# Shaping a minibinder against an Actinomycetes ankyrin repeat protein

An aspartate stands out on the helical surface of this target, an ankyrin repeat domain-containing protein from Actinomycetes. Side chains from several strands of an 86-residue minibinder converge on it, amid other acidic residues and some nonpolar ones.

Target sequence: MTDSDLSVLRERADKGDKDAVGELIELAAELGDMDELRCLSDGGNVTATDLLIEMAGERGDLGELRRLSDAGNVTATDQLIELATEYGDLGELRRLADKGNATAAEQLAELTAE

Starting binder: SGLRAEPVEIDDEEYVEALGYPVRAARLPSKTLAFTVRIDGRVYVVIFRYDEDGRLVLFRRYRYREYPELAERIVEEAIRRLRRRQ

The predicted pose of the binder on its target:
Amino acid sequence: MTDSDLSVLRERADKGDKDAVGELIELAAELGDMDELRCLSDGGNVTATDLLIEMAGERGDLGELRRLSDAGNVTATDQLIELATEYGDLGELRRLADKGNATAAEQLAELTAE
Amino acid sequence: SGLRAEPVEIDDEEYVEALGYPVRAARLPSKTLAFTVRIDGRVYVVIFRYDEDGRLVLFRRYRYREYPELAERIVEEAIRRLRRRQ
């Protein structure tokens, strides 16, 4: 797939071609193109959002997960907590706990106990 | 490449439990099905496409991703369970 082919696919998707939208999601996932997945996610596509979360988690991209979490995505919030716990990022856990997240508070308490 | 499954009808999204794991099955506009499963805190999206005969074929264009064998087993069972609902 060349950059020219991707541009054609985007133009078709922008014009409402549903087959093009699906192919664009599949291609963005194959190429690891988080910018494209983010664009599709911002447009409301749930599967693009799931793929973006999966890819952010694989890459340890807490910034992307935080963005999605702040927008209200529960799955992104859960994954953000898992990675913050794994990395020992107490600041992130405290931020989420201060916002009322009980799981983040539990993880924070566990990591700071003893 | 070798994994095929019988067709399953999904209007938008469906939730099913397979092998003890909750699975979200979602229909994409291009005759593609995406199955989201969480294993040990990690999210995996396993994608199938309908071929010309209407069968689901595992789409393995991800060369930078490794699905754990468990994820594939879960999704195969999820497909079987969704078919039985129909």

That aspartate is target D50, met by binder R24, T36 and V45. All structures and binding outcomes here are predictions, with no measurements behind them. Each trial mutates the best binder so far, called the parent.

## Trial 1: T32I

Binder T32, on strand 3, lies against target E26 and hydrogen-bonds to it. In silico, the T32I variant's affinity declines relative to the parent. The variant has no reliable bound structure, but isoleucine lacks a hydroxyl, so losing the hydrogen bond may be costly in this background.

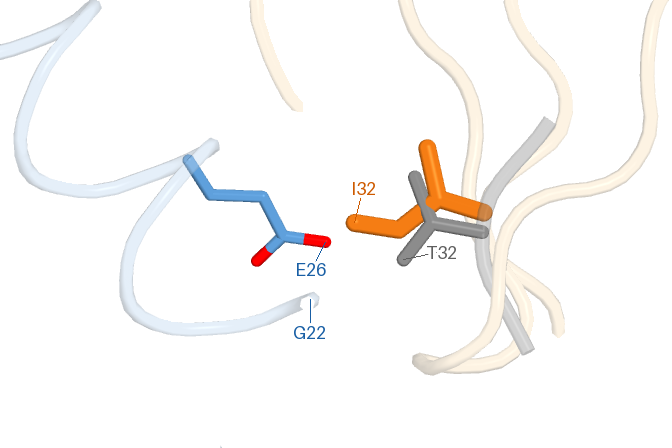
T32I overlaid on the parent's pose near target G22 and E26, with the old side chain gray, the new one orange and target residues blue. Each close-up shows one of several predicted models, with close polar atoms joined by dashes; only those that persist from model to model count as bonds in the text.

## Trial 2: P29L, T36N, R42N

Binder P29 rests on target K18, T36 hydrogen-bonds to target D50, and R42 grazes target G57 and Q79. Per the model, these mutations probably lower affinity. The binder's placement becomes uncertain. Asparagine may fit D50 less well than threonine, though any of the changes could be responsible.

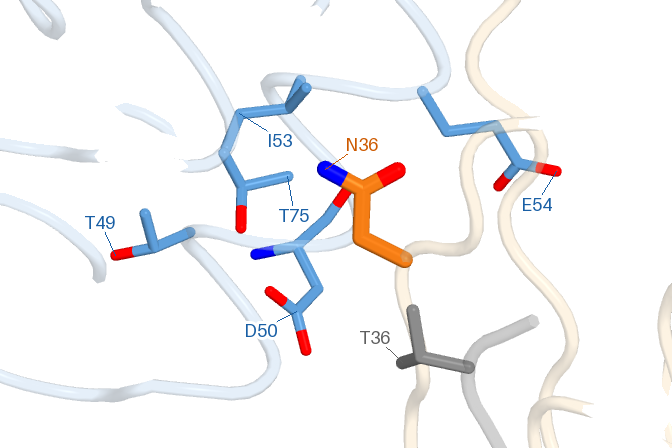
T36N overlaid on the parent's pose, with target D50, I53 and E54.

## Trial 3: R24L, R38G, F59Y

Binder R24 forms a salt bridge with target D50, R38 pairs with target D78 and E82, and F59 leans on target E26. The variant's predicted interaction loses strength against the parent. No dependable pose emerges. Removing arginines plausibly weakens attraction to this acidic surface, and glycine may also loosen strand 3.

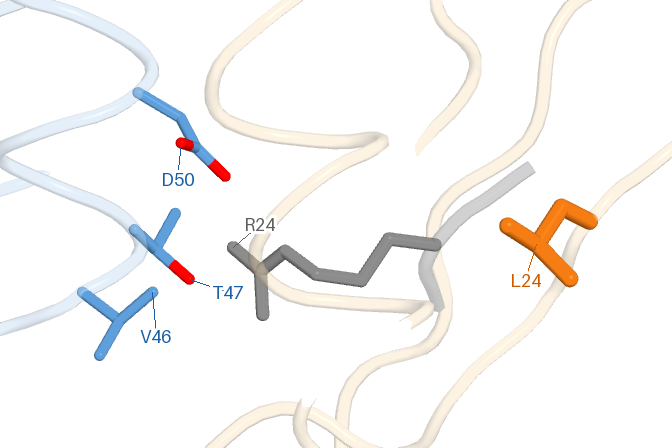
R24L overlaid on the parent's pose, with target V46, T47 and D50.

## Trial 4: G41R

Binder G41 sits in a loop, just brushing target Q79 and E82. In the prediction, G41R seems to diminish affinity. No trustworthy contacts are available to explain this. Nearby acids ought to suit arginine, but the turn may need the backbone freedom of glycine.

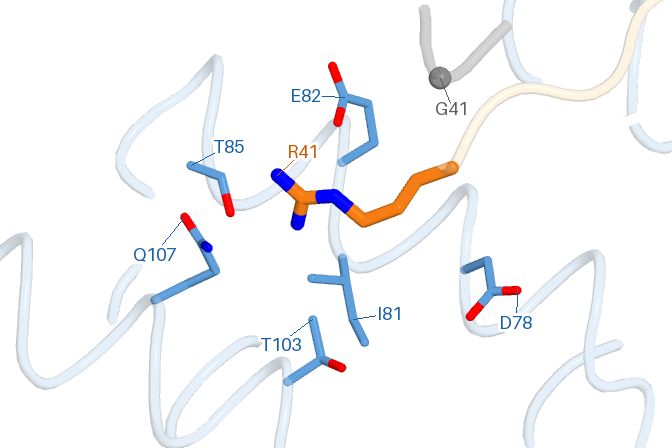
G41R with target D78, I81 and E82.

## Trial 5: R60Y

Binder R60, on strand 5, makes no lasting contact with the target. For R60Y, predicted binding is much higher, and this variant becomes the parent.

Y60 nestles against target A29, L51 and M55 and hydrogen-bonds to target E54, while binder Y62 gains contact with target E58. Tyrosine probably suits this spot because its ring covers a nonpolar patch while its hydroxyl can reach a neighboring acid.

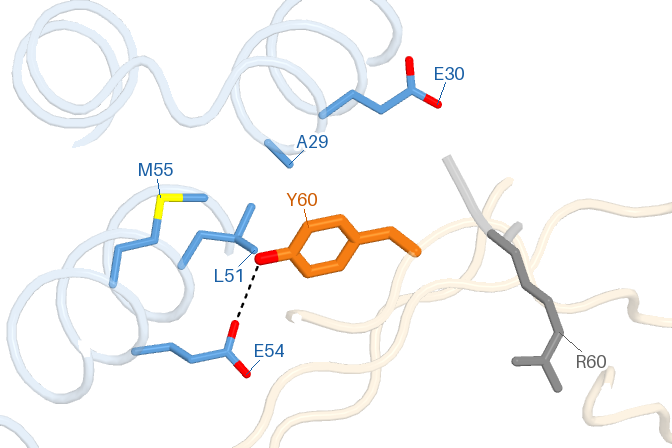
R60Y with target A29, L51, E54 and M55.

## Trial 6: T32I, F59R

Binder T32 hydrogen-bonds to target E26, and F59 lies across target E26 and E30. The binder bearing both mutations far outperforms the parent in predicted affinity and replaces it.

R59 forms a salt bridge with target E26, I32 meets target G22, and binder S30 gains hydrogen bonds to target D19. Binder R42 and Y62 give up some contacts. Putting a positive charge beside glutamates is the likeliest benefit, since T32I alone fares worse in trial 1, although isoleucine may behave differently in this new setting.

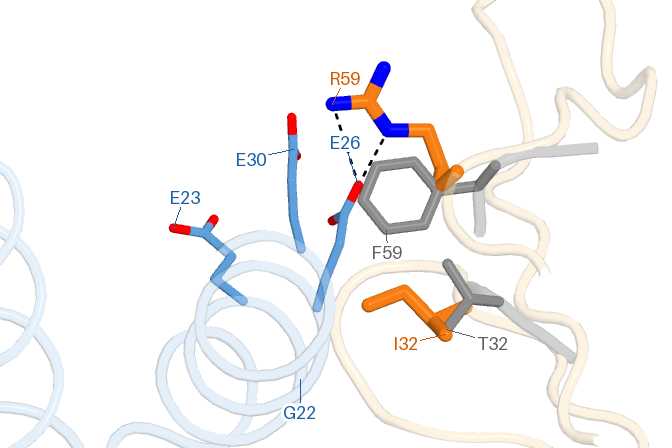
F59R and T32I with target G22, E23, E26 and E30.

## Trial 7: V45I, Y60R

Binder V45, on strand 4, touches target D50 and L51, with a backbone hydrogen bond to target E54. Y60 covers the target's nonpolar patch. In silico, the double mutant's affinity falls sharply relative to the parent. Its pose is unresolved, but it reverses the favorable mutation of trial 5, making the lost tyrosine the main suspect.

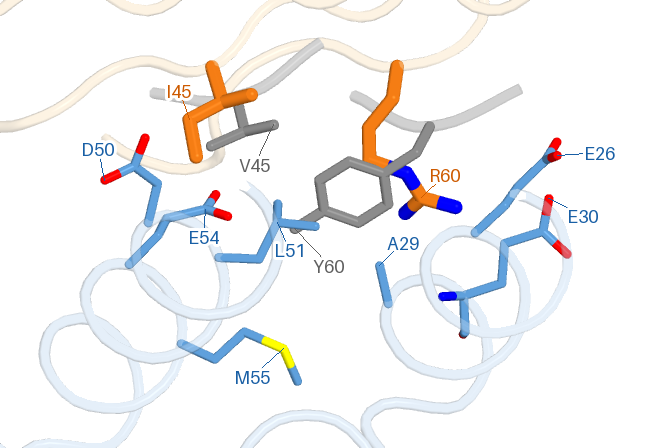
Y60R and V45I with target A29, D50, L51, E54 and M55.

## Trial 8: P29N, V45I, Y64S

Binder P29 contacts target K18, V45 sits on target D50 and L51, and Y64 lies along target E54, G57 and E58. The modelled interaction gains strength over the parent, and all three mutations carry forward.

N29 hydrogen-bonds to the backbone of target D19 and touches target G22. I45 extends its packing to target E54, while S64 scarcely reaches the target. Binder R49 gains a salt bridge with target E23 as R24 loses its own with target D50. The new hydrogen bond and fuller packing may both help, but their effects cannot be separated.

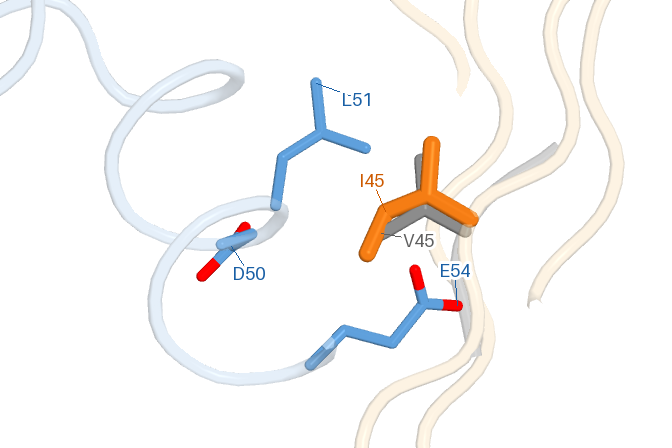
V45I with target D50, L51 and E54.

## Trial 9: R42S, I45K

Binder R42 now pairs with target E82, and I45 fits against target D50, L51 and E54. Together, the mutations seem to diminish predicted affinity greatly. No convincing complex results. Serine cannot keep the salt bridge, and lysine may be poorly accommodated against target L51 despite the flanking acids.

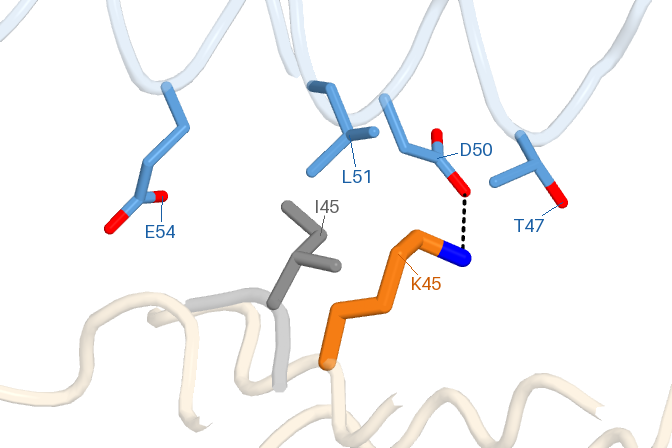
I45K with target D50, L51 and E54.

## Trial 10: N29S, I45A, Y60R

Binder N29 bonds to the backbone of target D19, while I45 and Y60 both press on target L51 and E54. For this combination, computed binding is lower.

S29 touches target D19 without the hydrogen bond, A45 packs only against target L51, and R60 merely skims target E30. Reduced nonpolar coverage probably matters. New salt bridges from binder R61 to target E54 and E58 may soften the loss.

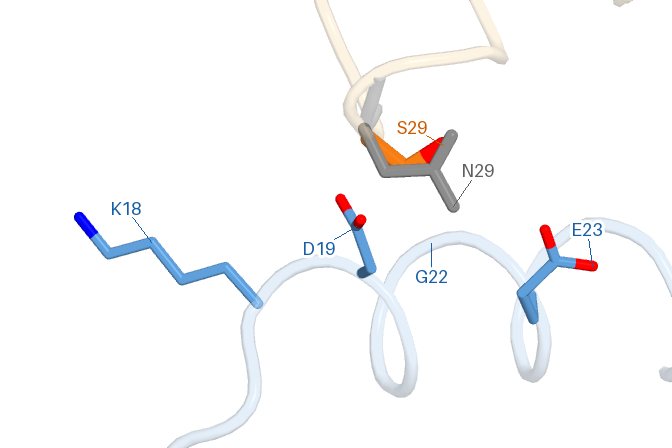
N29S with target K18, D19 and G22.

## Trial 11: A34K, R38K, I45V

Binder A34 hardly reaches target T47, R38 hydrogen-bonds to target T75, and I45 spans target D50, L51 and E54. The binder bearing these mutations is predicted to underperform the parent.

K34 and K38 form salt bridges with target D50 and D78, respectively. However, V45 loses target E54, binder L28 leaves target I25, and binder R24 shifts from target V46 and T47 to D50. The added charge pairs apparently do not repay the lost packing.

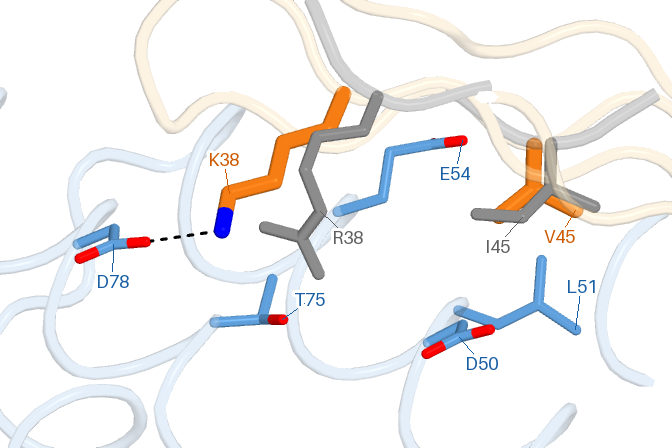
I45V and R38K with target D50, L51, E54, T75 and D78.

## Trial 12: R59Y

Binder R59, on strand 5, forms salt bridges with target E26 and E30. In silico, the R59Y variant's affinity drops below the parent's. Y59 still lies against both glutamates but cannot complement their charge. This single mutation suggests that position 59 benefits from positive charge beyond simply filling space.

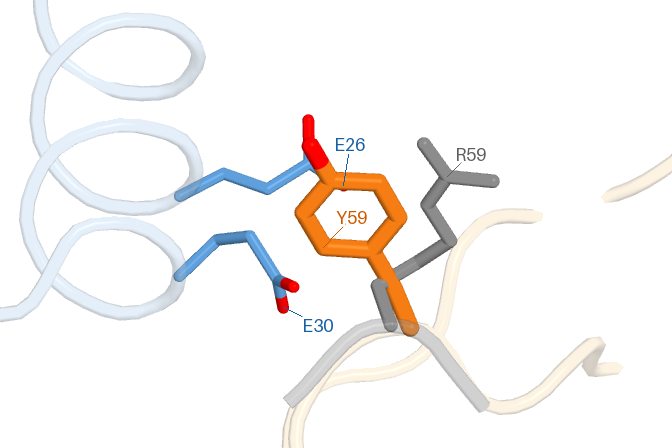
R59Y with target E26 and E30.

## Trial 13: Y62E, S64Y

Binder loop residues Y62 and S64 lightly touch target E54 and E58, respectively. Per the model, the pair probably does not alter affinity, so the parent stays. E62 contacts both glutamates, bringing like charges together at target E58, and Y64 finds no consistent partner. Exposure to water may make this loop tolerant.

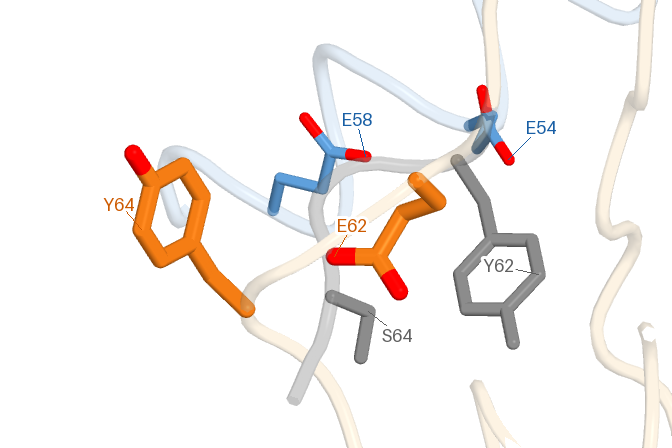
Y62E and S64Y with target E54 and E58.

## Trial 14: R24Q, L28P, N29E

Along binder strand 2, R24 contacts target V46 and T47, L28 rests on target I25 and T47, and N29 bonds to target D19. The computed interaction loses much of the parent's strength. Without a credible pose, the cause is uncertain. Proline may disrupt the strand, while the other mutations make the binder more negative beside target acids.

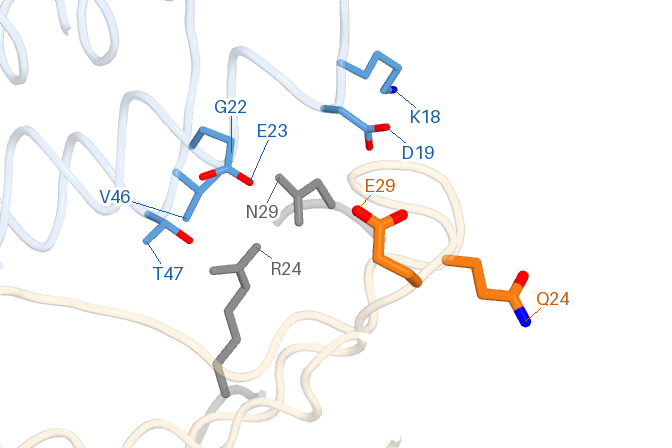
N29E and R24Q overlaid on the parent's pose, with target D19, E23, V46 and T47.

## Trial 15: R38E, R63K

Binder R38 hydrogen-bonds to target T75, and R63 only brushes target E30, E54 and E58. The mutations seem to leave predicted affinity intact, and the parent is kept. E38 sits near the like-charged target D78, while K63 touches target E58 and makes a backbone hydrogen bond to target E54. The effects may cancel, or both may be small.

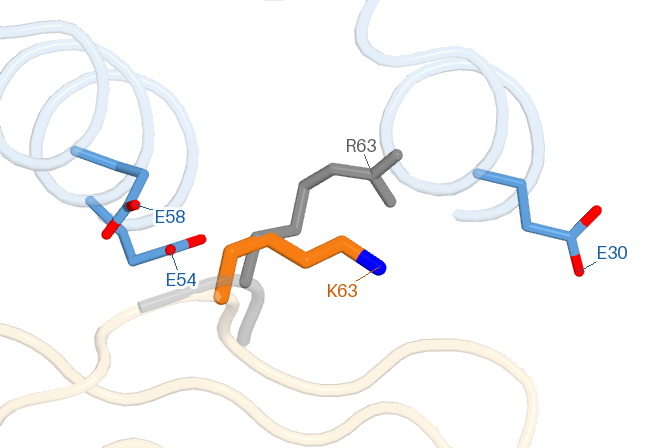
R63K with target E30, E54 and E58.

## Trial 16: I45V, R59Y, S64E

Binder I45 contacts target D50, L51 and E54, R59 pairs with target E26 and E30, and S64 grazes target E58. For this variant, modelled binding is lower.

V45 keeps the same neighbors, Y59 trades the salt bridges for a hydrogen bond to target E30, and E64 has no stable contact. Binder Y60 also loses its hydrogen bond to target E54. Given trial 12, R59Y likely contributes to the decline.

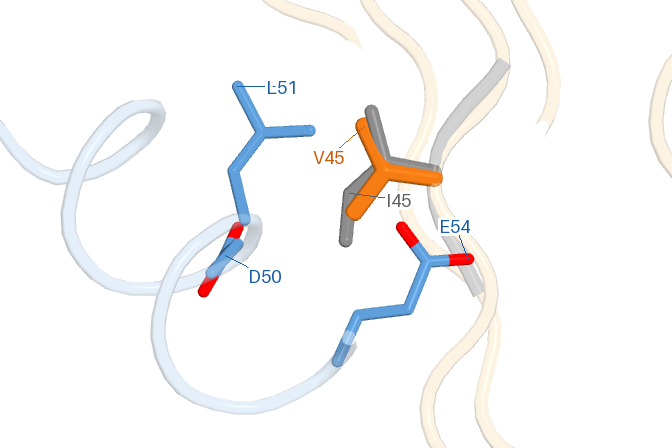
I45V with target D50, L51 and E54.

## Trial 17: L28Y, I32K

Binder L28 sits against target I25 and T47, and I32 against target E23 and E26. The binder bearing both mutations falls far short of the parent in predicted affinity. It cannot be placed reliably, so contacts offer no explanation. Tyrosine may be too bulky, or lysine may support strand 3 less well than isoleucine.

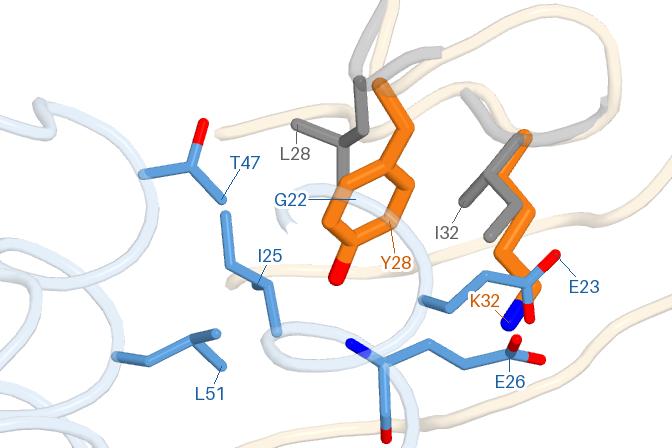
L28Y and I32K overlaid on the parent's pose, with target E23, I25, E26 and T47.

## What this target wants

The best design is the trial 8 variant, predicted to bind far better than the start. It carries P29N, T32I, V45I, F59R, R60Y and Y64S.

Final binder: SGLRAEPVEIDDEEYVEALGYPVRAARLNSKILAFTVRIDGRVYIVIFRYDEDGRLVLRYRYRSREYPELAERIVEEAIRRLRRRQ

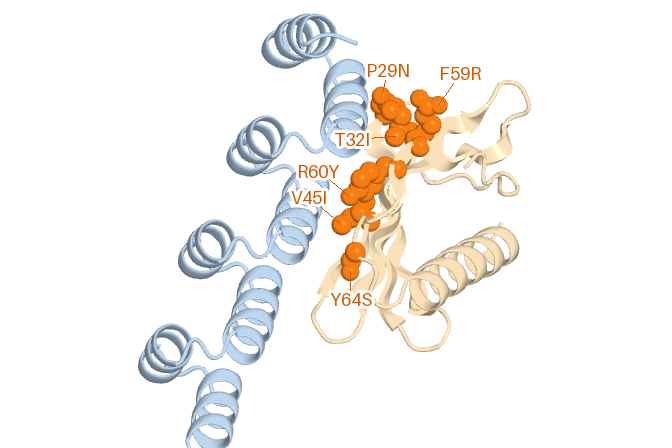
The final complex, with the target pale blue, the binder pale orange and side chains that differ from the start as orange spheres.

The predictions most clearly favor neighboring residues on binder strand 5: tyrosine at 60, covering target A29, L51 and M55 while bonding to E54, and arginine at 59, pairing with target E26 and E30. Single mutations support both choices.

Evidence elsewhere comes mostly from combined mutations and is less certain. It favors aliphatic side chains at binder positions 45 and 28, with isoleucine against target L51 and leucine against target I25, and a neutral hydrogen-bonding residue at 29, beside target D19. Binder R24, T36, R42 and R49 supply surrounding contacts. The preference at 32 may depend on context, while loop positions 62 to 64 appear tolerant.

The predictions disfavor arginine at 41 or 60 and tyrosine at 59, along with combinations that put lysine or alanine at 45, or proline or tyrosine at 28. Acidic as this target is, they favor added positive charge only where it reaches an acid and leaves the nonpolar packing in place.